# A nanobody against a Bacteroidia plasmid stabilization protein

Our target was a plasmid stabilization protein from Bacteroidia: MSYPVRYSTRAYTEYEEILEYVFENFGANVAAKIDRYFEEMIDHIAVNPYLYPYSNKKKNLRRCVISSQTTLYYRFNGEYVELASFRGNRMNPETLSL

We started from this nanobody, numbered sequentially along its chain: QVQLQESGGGLVQTGGSLRLSCKASGRRLIGKVMAWSRQAPGKQREFVASIVGARDKTYYSGSVKGRFTVSRDNAKETVYLQMNDLKPEDSAVYYCAAGFGRKGPKNLENYVYWGRGTQVTVSS

Structure prediction before any mutation:
């Protein structure tokens, strides 16, 4: 049993940018593997949205280091998972405007 | 693996319309550049249309611009090609494709996943 997943416009765009970057720099096979891996991790969140801790409890924002290079921020409201942003791991999380 | 399945092809008279659908399975369409191509007998496969990004930016070959419209519904994992004012030279097998490169949306070498195709035949 899993909850529906919705992408914010920001998360949608950032996901595309990540896959395009990987495609341009590492090729189609690597991009396809990253795409599959991200979808599998998102499916795990959809099954158990409480799996990862809050990064900001007041904003209902949870944080998953989805890969060594990328962190996924998401919210869960009891009905669906909203993917809020895919960000590089070296970015300062305190400058995140969500 | 993304599996792409085209449908909606058939026989139509010159000036007629068809709507092609491309259903994706195994993986979501989100995050991918989607395109239509076609191949007529004895010719190389050629770019027809593509749809790119969260704002659904569209690109068309010169031969179909103004007559064909590409669109998509990510919730249904489906891409559409509305073909209006069809001409005999539009007769071909139409293929759906998906890739990751938003730069060069008309370059078919940037597409990784391909469907099996659907035949469109336009009679005079």
């Amino acid at each position: 049993m899993s909850y529906p997943v919705r992408y914010s416009t920001r998360a949608y765009t950032e996901y595309e940018e990540i896959l395009e970057y990987v495609f341009e720099n590492f090729g189609a096979n690597v991009a396809a593997k990253i795409d599959r891996y991200f979808e599998e991790m998102i499916d795990h969140i959809a099954v158990n949205p409480y799996l990862y801790p809050y990064s900001n409890k007041k904003k209902n924002l949870r944080r998953c280091v989805i890969s060594s290079q990328t962190t996924l921020y998401y919210r869960f409201n009891g009905e669906y998972v909203e993917l809020a942003s895919f960000r590089g791991n070296r970015m300062n999380p305190e400058t995140l405007s969500l | 693996q993304v599996q792409l399945q085209e449908s909606g092809g058939g026989l139509v008279q010159t000036g007629g319309s068809l709507r092609l659908s491309c259903k994706a399975s195994g993986r979501r369409l989100i995050g991918k550049v989607m395109a239509w191509s076609r191949q007529a007998p004895g010719k190389q496969r050629e770019f027809v249309a593509s749809i790119v990004g969260a704002r659904d930016k569209t690109y068309y070959s010169g031969s179909v611009k103004g007559r064909f419209t590409v669109s998509r519904d990510n919730a249904k994992e489906t891409v559409y090609l509305q073909m209006n004012d069809l001409k005999p030279e539009d007769s071909a097998v139409y293929y759906c494709a998906a890739g990751f490169g938003r730069k060069g949306p008309k370059n078919l070498e940037n597409y990784v996943y391909w469907g099996r195709g659907t035949q469109v035949t336009v009679s005079s």

Every structure and outcome here is a computed prediction, untested at the bench.

## K32R, A54I and D56G

For this binder, K32R, A54I and D56G together were predicted to hinder binding. In CDR1, Lys32 had formed salt bridges with the target's Asp35 and Glu39, but arginine kept only Asp35, and the binder's Arg28 also lost its backbone hydrogen bond to Glu39. In CDR2, Ile54 added the target's Thr9 to alanine's packing on Tyr12, while position 56 made no lasting contact either way. The weaker hold on Glu39 may have been the cost.

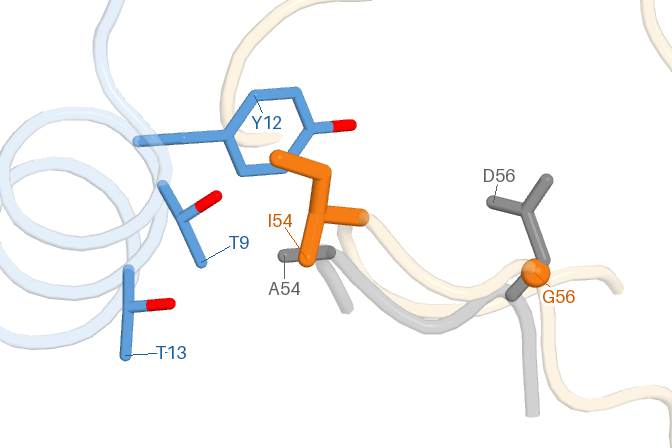
A54I and D56G near the target's Thr9, Tyr12 and Thr13, with old side chains gray, new ones orange and target residues blue. Only one of the repeated predictions is pictured each time, with dashes for its possible hydrogen bonds; the description keeps to bonds found in a majority of the models.

## G31H, A54L and V112W

We annotated G31H, A54L and V112W as strongly affinity-reducing in the prediction. Gly31 in CDR1 had grazed the target's Tyr12, Tyr15, Glu16 and Leu19. The binder's Ala54 had rested on the target's Tyr12, and Val112, in CDR3, on its Ala28. Every edit added bulk, so crowding was plausible, but the mutant had no reliable pose to inspect.

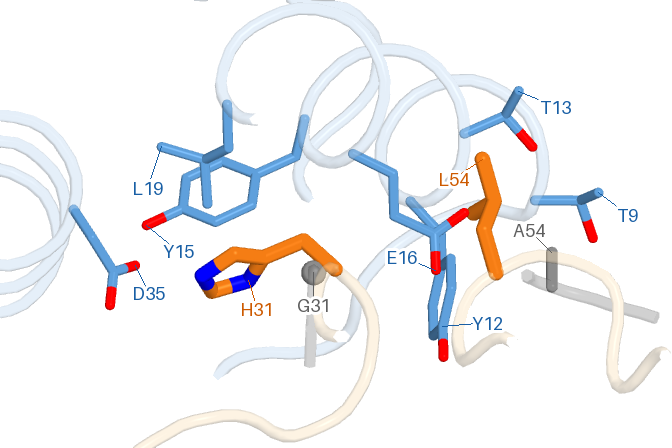
G31H and A54L, overlaid on the baseline's pose, near the target's Tyr12, Tyr15, Glu16 and Leu19.

## K103H

Introduced into the baseline, K103H produced a predicted loss in binding. Lys103 in CDR3 had made a salt bridge with the target's Glu24 and a backbone hydrogen bond to its Glu20. The mutant could not be placed confidently. Histidine is shorter and mostly uncharged, so it probably made a poorer partner for those acids.

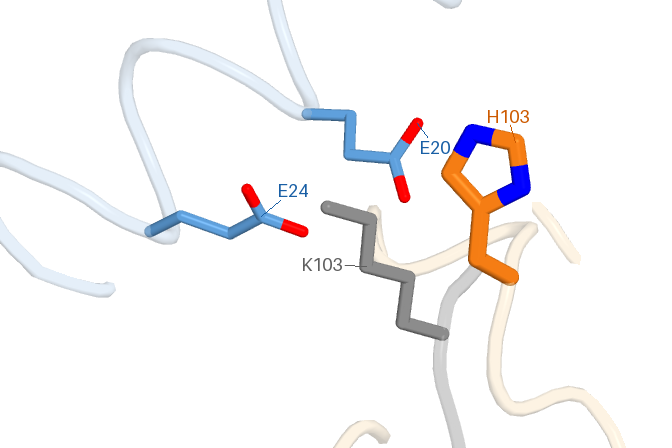
K103H beside the target's Glu20 and Glu24.

## R27N

Carrying R27N, the binder was essentially unchanged in predicted binding, and we kept the baseline. Arg27 in CDR1 had lain against the target's Glu39 and Arg36, close to the latter's positive charge. Asparagine removed that repulsion, stayed on Glu39 and hydrogen-bonded to the target's Asp35. However, the binder's Arg28 lost its backbone bond to Glu39, so gains and losses may have cancelled.

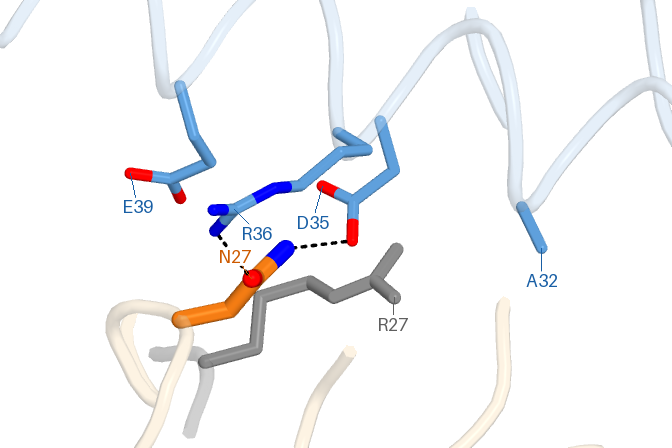
R27N among the target's Ala32, Asp35, Arg36 and Glu39.

## G31N, K57T and F100Y

With G31N, K57T and F100Y, we likely had a better binder than the baseline, by prediction. Where glycine had hardly made contact, Asn31 packed against the target's Tyr7 and Tyr15 and hydrogen-bonded to Tyr7. In CDR3, Tyr100 kept phenylalanine's bed of target residues, Leu19, Phe23, Ala31, Ala32 and Asp35, and added a hydrogen bond to Asp35. Position 57 in CDR2 had no steady contact before or after. We could not divide the credit from this mutant alone, and all three edits entered the baseline.

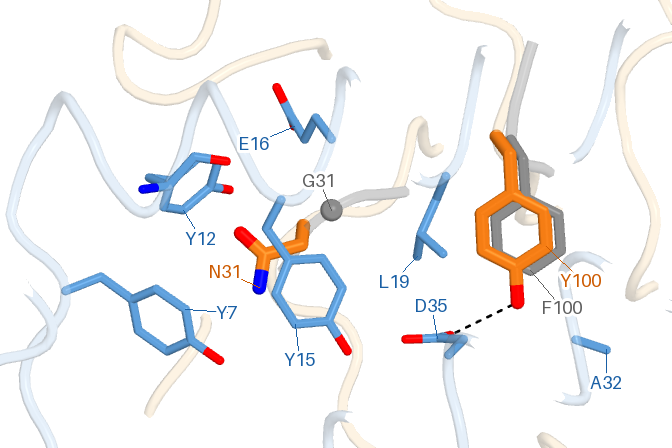
F100Y and G31N with the target's Tyr7, Tyr15, Leu19 and Asp35.

## R28K and I30M

For this binder, R28K with I30M was predicted to hinder binding severely. In this baseline, Arg28 only brushed the target's Glu39 and Asp43, and lysine brushed Glu39 alone. Met30 kept isoleucine's packing on the target's Tyr7 and Tyr12, adding a backbone hydrogen bond to Tyr12.

But look next door. The binder's Arg27 had by now acquired a salt bridge to the target's Asp35 and a hydrogen bond to the backbone of its Ala32, and the mutant lost both. The edits may have shifted CDR1.

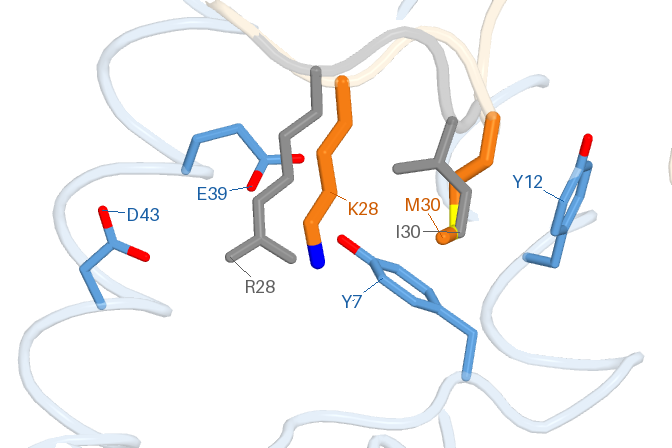
I30M and R28K with the target's Tyr7, Tyr12, Glu39 and Asp43.

## N31L, G53A and Y100N

Our annotation for N31L, G53A and Y100N was strongly affinity-reducing, as modelled. No trustworthy pose emerged. Leucine could not offer Asn31's hydrogen bond to the target's Tyr7, and asparagine lacked the ring that Tyr100 had laid on the target's Leu19 and Phe23. Alanine added a methyl group at CDR2's Gly53, which had skimmed the target's Tyr12 and Glu16. Any of these could have mattered.

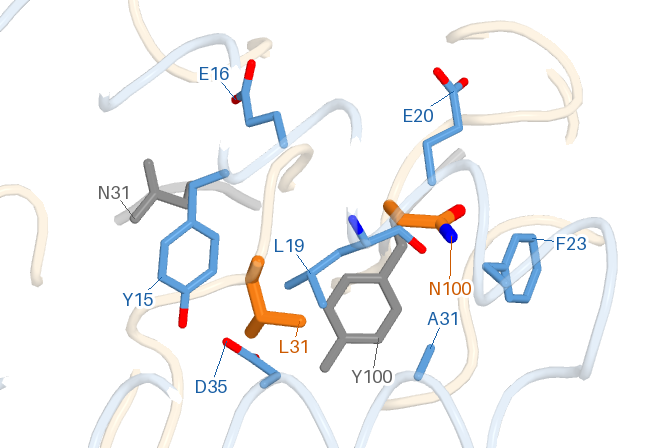
Y100N and N31L, overlaid on the baseline's pose, near the target's Tyr15, Leu19, Phe23 and Asp35.

## G53T

Introduced alone into the baseline, G53T produced a large predicted loss in binding. Gly53 had made only glancing contact with the target's Tyr12 and Glu16, yet threonine left the pose uncertain. Light contact, then, need not mean spare room. Perhaps the gap was too tight, or the loop needed a backbone shape that favors glycine.

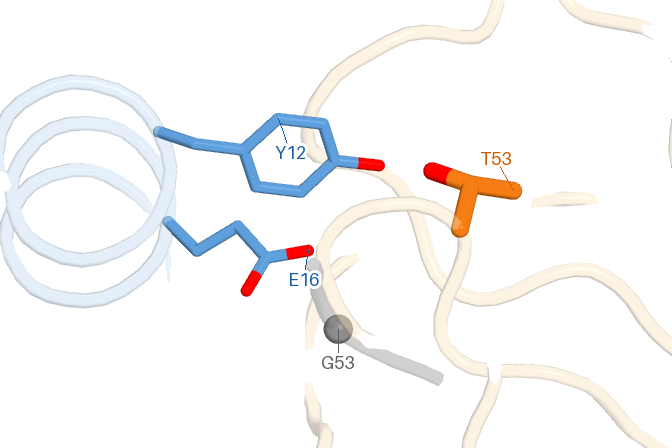
G53T, overlaid on the baseline's pose, beside the target's Tyr12 and Glu16.

## I30V, N31S and Y113H

Carrying I30V, N31S and Y113H, the binder was greatly impaired in predicted binding. Val30 still packed on the target's Tyr7 and Tyr12 and gained a backbone bond to Tyr12. Ser31 kept the target's Tyr15 but let go of Tyr7, hydrogen-bonding to Asp35 instead. Position 113 in CDR3 remained marginal at the target's Ala32. The binder's Arg27 lost its bond to that alanine's backbone and gained a salt bridge with the target's Glu39. The new bonds apparently did not make up for the old ones.

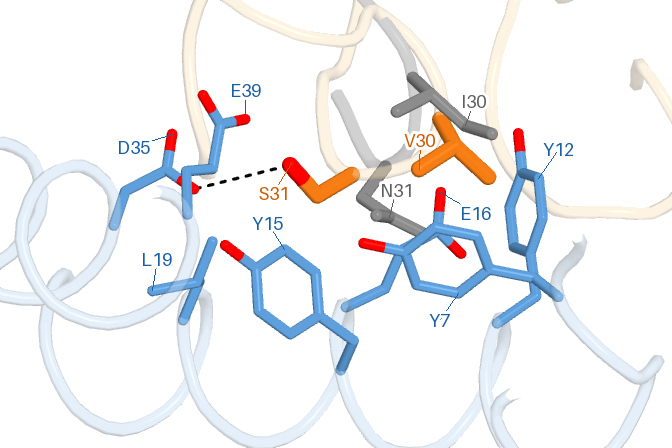
N31S and I30V with the target's Tyr7, Tyr12, Tyr15 and Asp35.

## I30L and N31Q

I30L and N31Q gave us what was likely a far poorer binder than the baseline, by prediction. Ile30 and Asn31 had shared the target's Tyr7, with Tyr12 and Tyr15 alongside, and the mutant had no dependable pose. Notice how conservative these edits were: a branch moved, and an amide was extended by one carbon. That suggested a patch sensitive to exact shape.

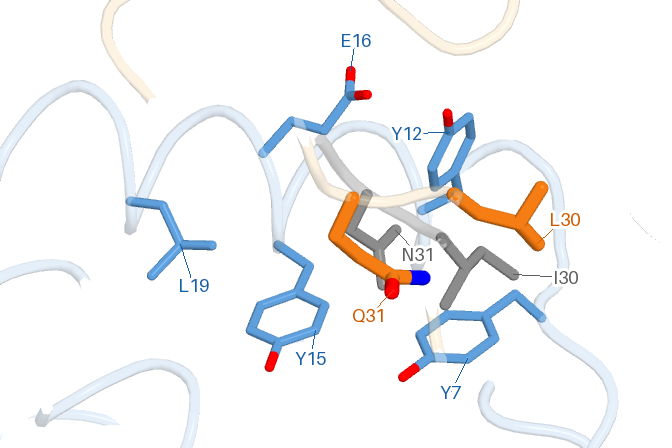
N31Q and I30L near the target's Tyr7, Tyr12 and Tyr15.

## Y100F

For this binder, Y100F was predicted to hinder binding. Phenylalanine packed against the same target residues as tyrosine but could not hydrogen-bond to Asp35. The binder's Arg27 also lost its bond to the backbone of the target's Ala32, and new contacts from the binder's Asn31 and Gly53 to the target's Tyr12 did not compensate. Because this edit removed only a hydroxyl, it was good evidence that F100Y had contributed to the earlier gain.

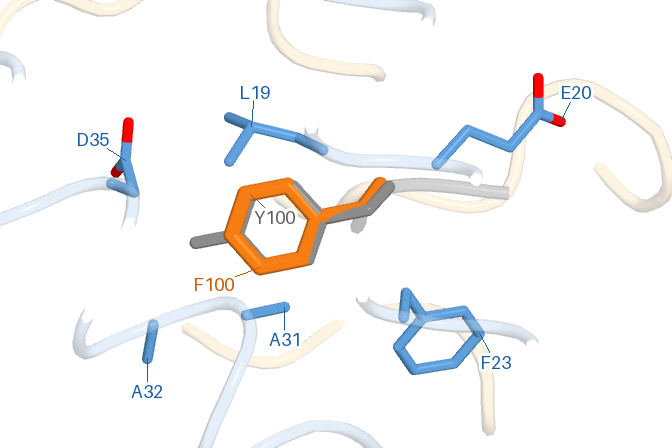
Y100F against the target's Leu19, Phe23, Ala31, Ala32 and Asp35.

## R28K, Y100W and G101D

We annotated R28K, Y100W and G101D as strongly affinity-reducing in the prediction. Without a credible pose, we could only reason from the baseline. Tryptophan may have been too large for Tyr100's site, and aspartate brought a negative charge to where Gly101 had grazed the target's Glu20 and Phe23. Arg28 had been only loosely near the target's Glu39 and Asp43, so the role of lysine was unclear.

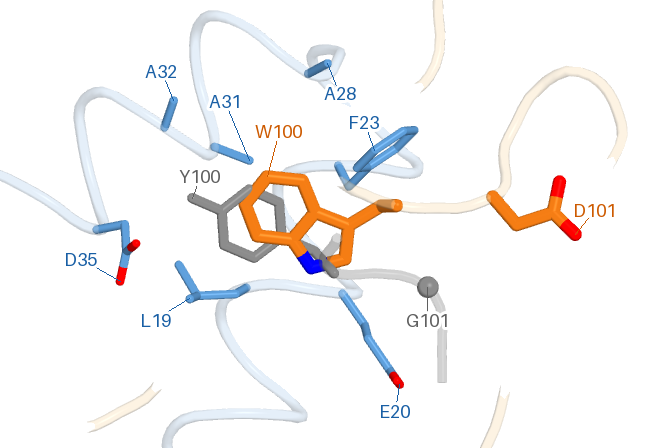
Y100W and G101D near the target's Leu19, Glu20, Phe23 and Asp35.

## R28K and I30F

Introduced into the baseline, R28K and I30F produced a large predicted loss in binding. Lys28 again only brushed the target's Glu39. Phe30 retained the packing on the target's Tyr7 and Tyr12, with a new backbone bond to Tyr12, but the binder's Asn31 lost its hydrogen bond to Tyr7. The binder's Arg27 gave up its bonds to the target's Ala32 and Asp35 for a salt bridge with Glu39. The larger ring may have displaced its neighbors.

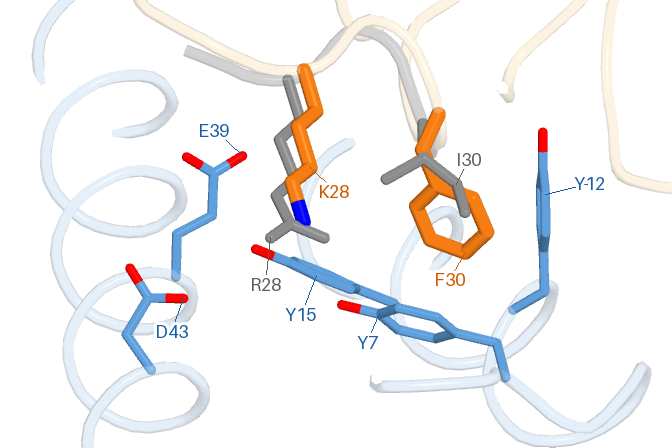
I30F and R28K with the target's Tyr7, Tyr12, Glu39 and Asp43.

## I30F and R102N

Carrying I30F and R102N, the binder was greatly impaired in predicted binding. In CDR3, Arg102 had lain along the target's Glu16, Glu17 and Glu20. Asparagine kept the backbone hydrogen bond to Glu20, but lost the salt bridge to it and the contact with Glu17. Phe30 stayed on the target's Tyr7 and Tyr12, yet the binder's Asn31 again lost its bond to Tyr7, and Arg27 its bonds to the target's Ala32 and Asp35. That repetition pointed to Phe30 disturbing CDR1, though the missing charge may also have hurt.

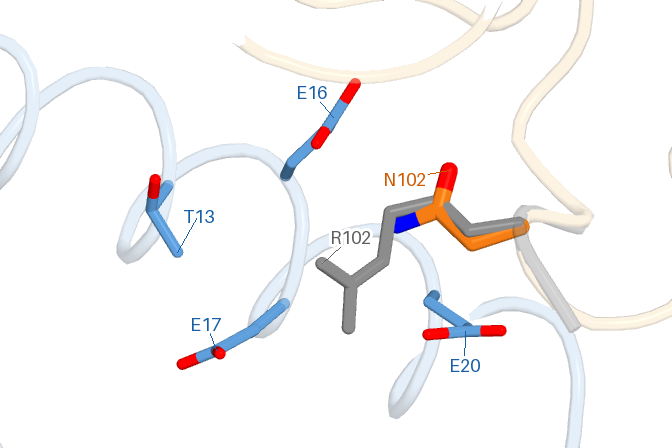
R102N beside the target's Thr13, Glu16, Glu17 and Glu20.

## R27K and G53H

With R27K and G53H, the prediction was of a far poorer binder than the baseline. The pose was unresolved. Lysine preserved the charge of Arg27, but not the branched group that had bonded to the target's Ala32 and Asp35. Histidine put a ring where Gly53 had skimmed the target's Tyr12 and Glu16. Since threonine there had been damaging by itself, G53H was a plausible cause.

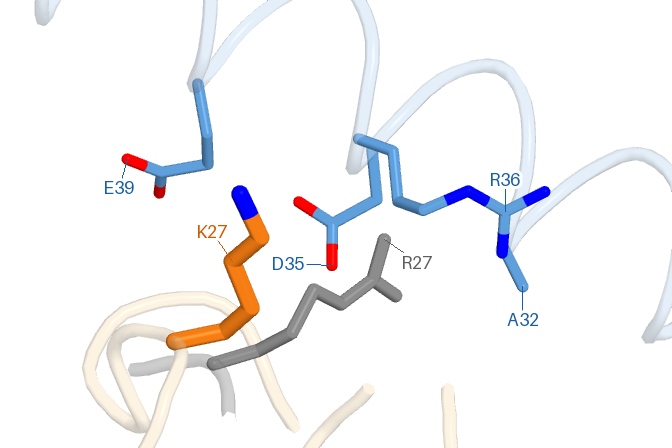
R27K among the target's Ala32, Asp35, Arg36 and Glu39.

## G101S

For this binder, G101S was predicted to help binding, and it joined the baseline. Gly101 had scarcely reached the target's Glu20 and Phe23, whereas serine packed against Phe23. A small, uncharged side chain probably filled a gap without repelling the nearby acid, and it may also have steadied CDR3.

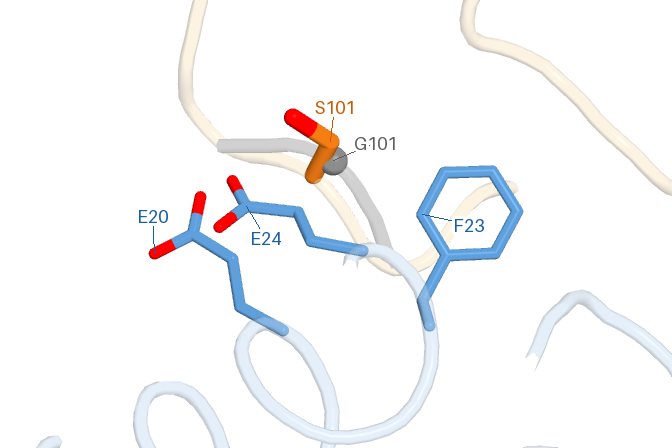
G101S beside the target's Glu20, Phe23 and Glu24.

## K103H in the Ser101 background

On this baseline, our annotation for K103H was affinity-reducing, as modelled. This time we had a pose to read. Histidine replaced lysine's packing and salt bridge at the target's Glu24 with a hydrogen bond, and the binder's Tyr100 slipped off the target's Ala32. Both tests of this edit suggested that Glu24 preferred a full positive charge.

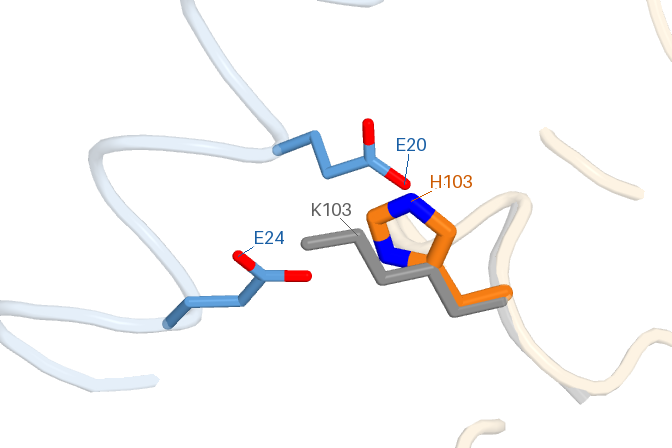
K103H near the target's Glu20 and Glu24.

## Y100G

Introduced into the baseline, Y100G produced a large predicted loss in binding. The edit deleted both the ring lying on the target's Leu19, Phe23, Ala31 and Ala32 and the hydroxyl bonded to its Asp35. No convincing pose remained, as we would expect if Tyr100 was a central anchor.

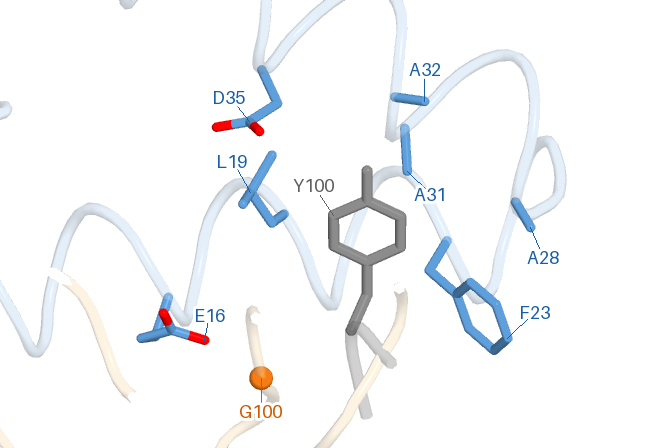
Y100G facing the target's Leu19, Phe23, Ala31, Ala32 and Asp35.

## D56G and N110L

Carrying D56G and N110L, the binder was improved in predicted binding, and we kept both edits. The contacts did not explain why. Position 56 still had no steady partner, Leu110 in CDR3 touched the target's Phe23 as lightly as asparagine had, and the binder's Arg27 lost its packing on the target's Glu39. Removing an acid might suit this acidic surface, but D56G had also appeared in the first mutant, and neither edit was tested alone.

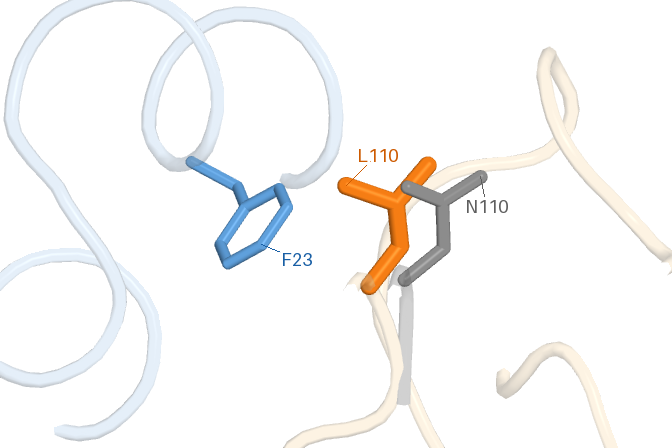
N110L near the target's Phe23.

## What the target wanted

That last mutant was the best overall, with a confidently modelled interface and far better predicted binding than the start. It carried G31N, D56G, K57T, F100Y, G101S and N110L.

Here is its sequence: QVQLQESGGGLVQTGGSLRLSCKASGRRLINKVMAWSRQAPGKQREFVASIVGARGTTYYSGSVKGRFTVSRDNAKETVYLQMNDLKPEDSAVYYCAAGYSRKGPKNLELYVYWGRGTQVTVSS

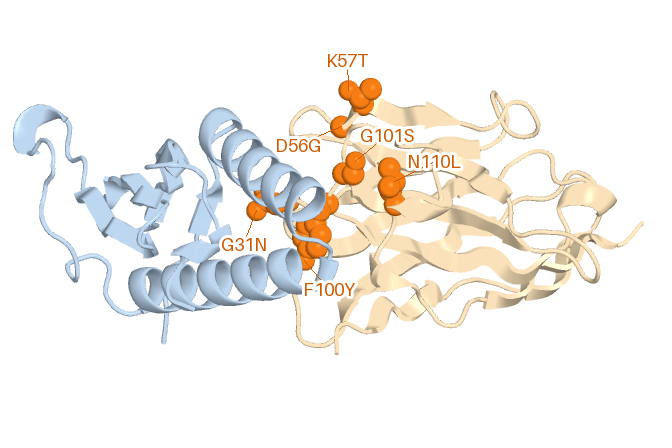
The final complex, with the target pale blue, the binder pale orange and the side chains that differ from the start as orange spheres.

So what should you take away? The predictions favored an aromatic anchor at binder position 100, on the target's Leu19, Phe23 and Ala31, with tyrosine best because it also bonded to Asp35. Beside it, the binder's small Ser101 and hydrophobic Val112 packed on Phe23.

They also favored positive charge against the target's acids: Arg102 at Glu20, Lys103 at Glu24, and Lys32 and Arg27 at Asp35 and Glu39, although asparagine did about as well at position 27 in the starting design. At the target's Tyr7, Tyr12 and Tyr15, they favored the binder's Ile30 and Asn31, with its Ala54 and framework Arg72 also holding Tyr12.

The clearest things to avoid were replacing the binder's Gly53 with something bulky, stripping the ring or hydroxyl from Tyr100, and trading Lys103 for histidine. Every mutant that altered Ile30 or replaced Asn31 also fared far worse, though always with several edits at once, so the predictions favored leaving that pair in place.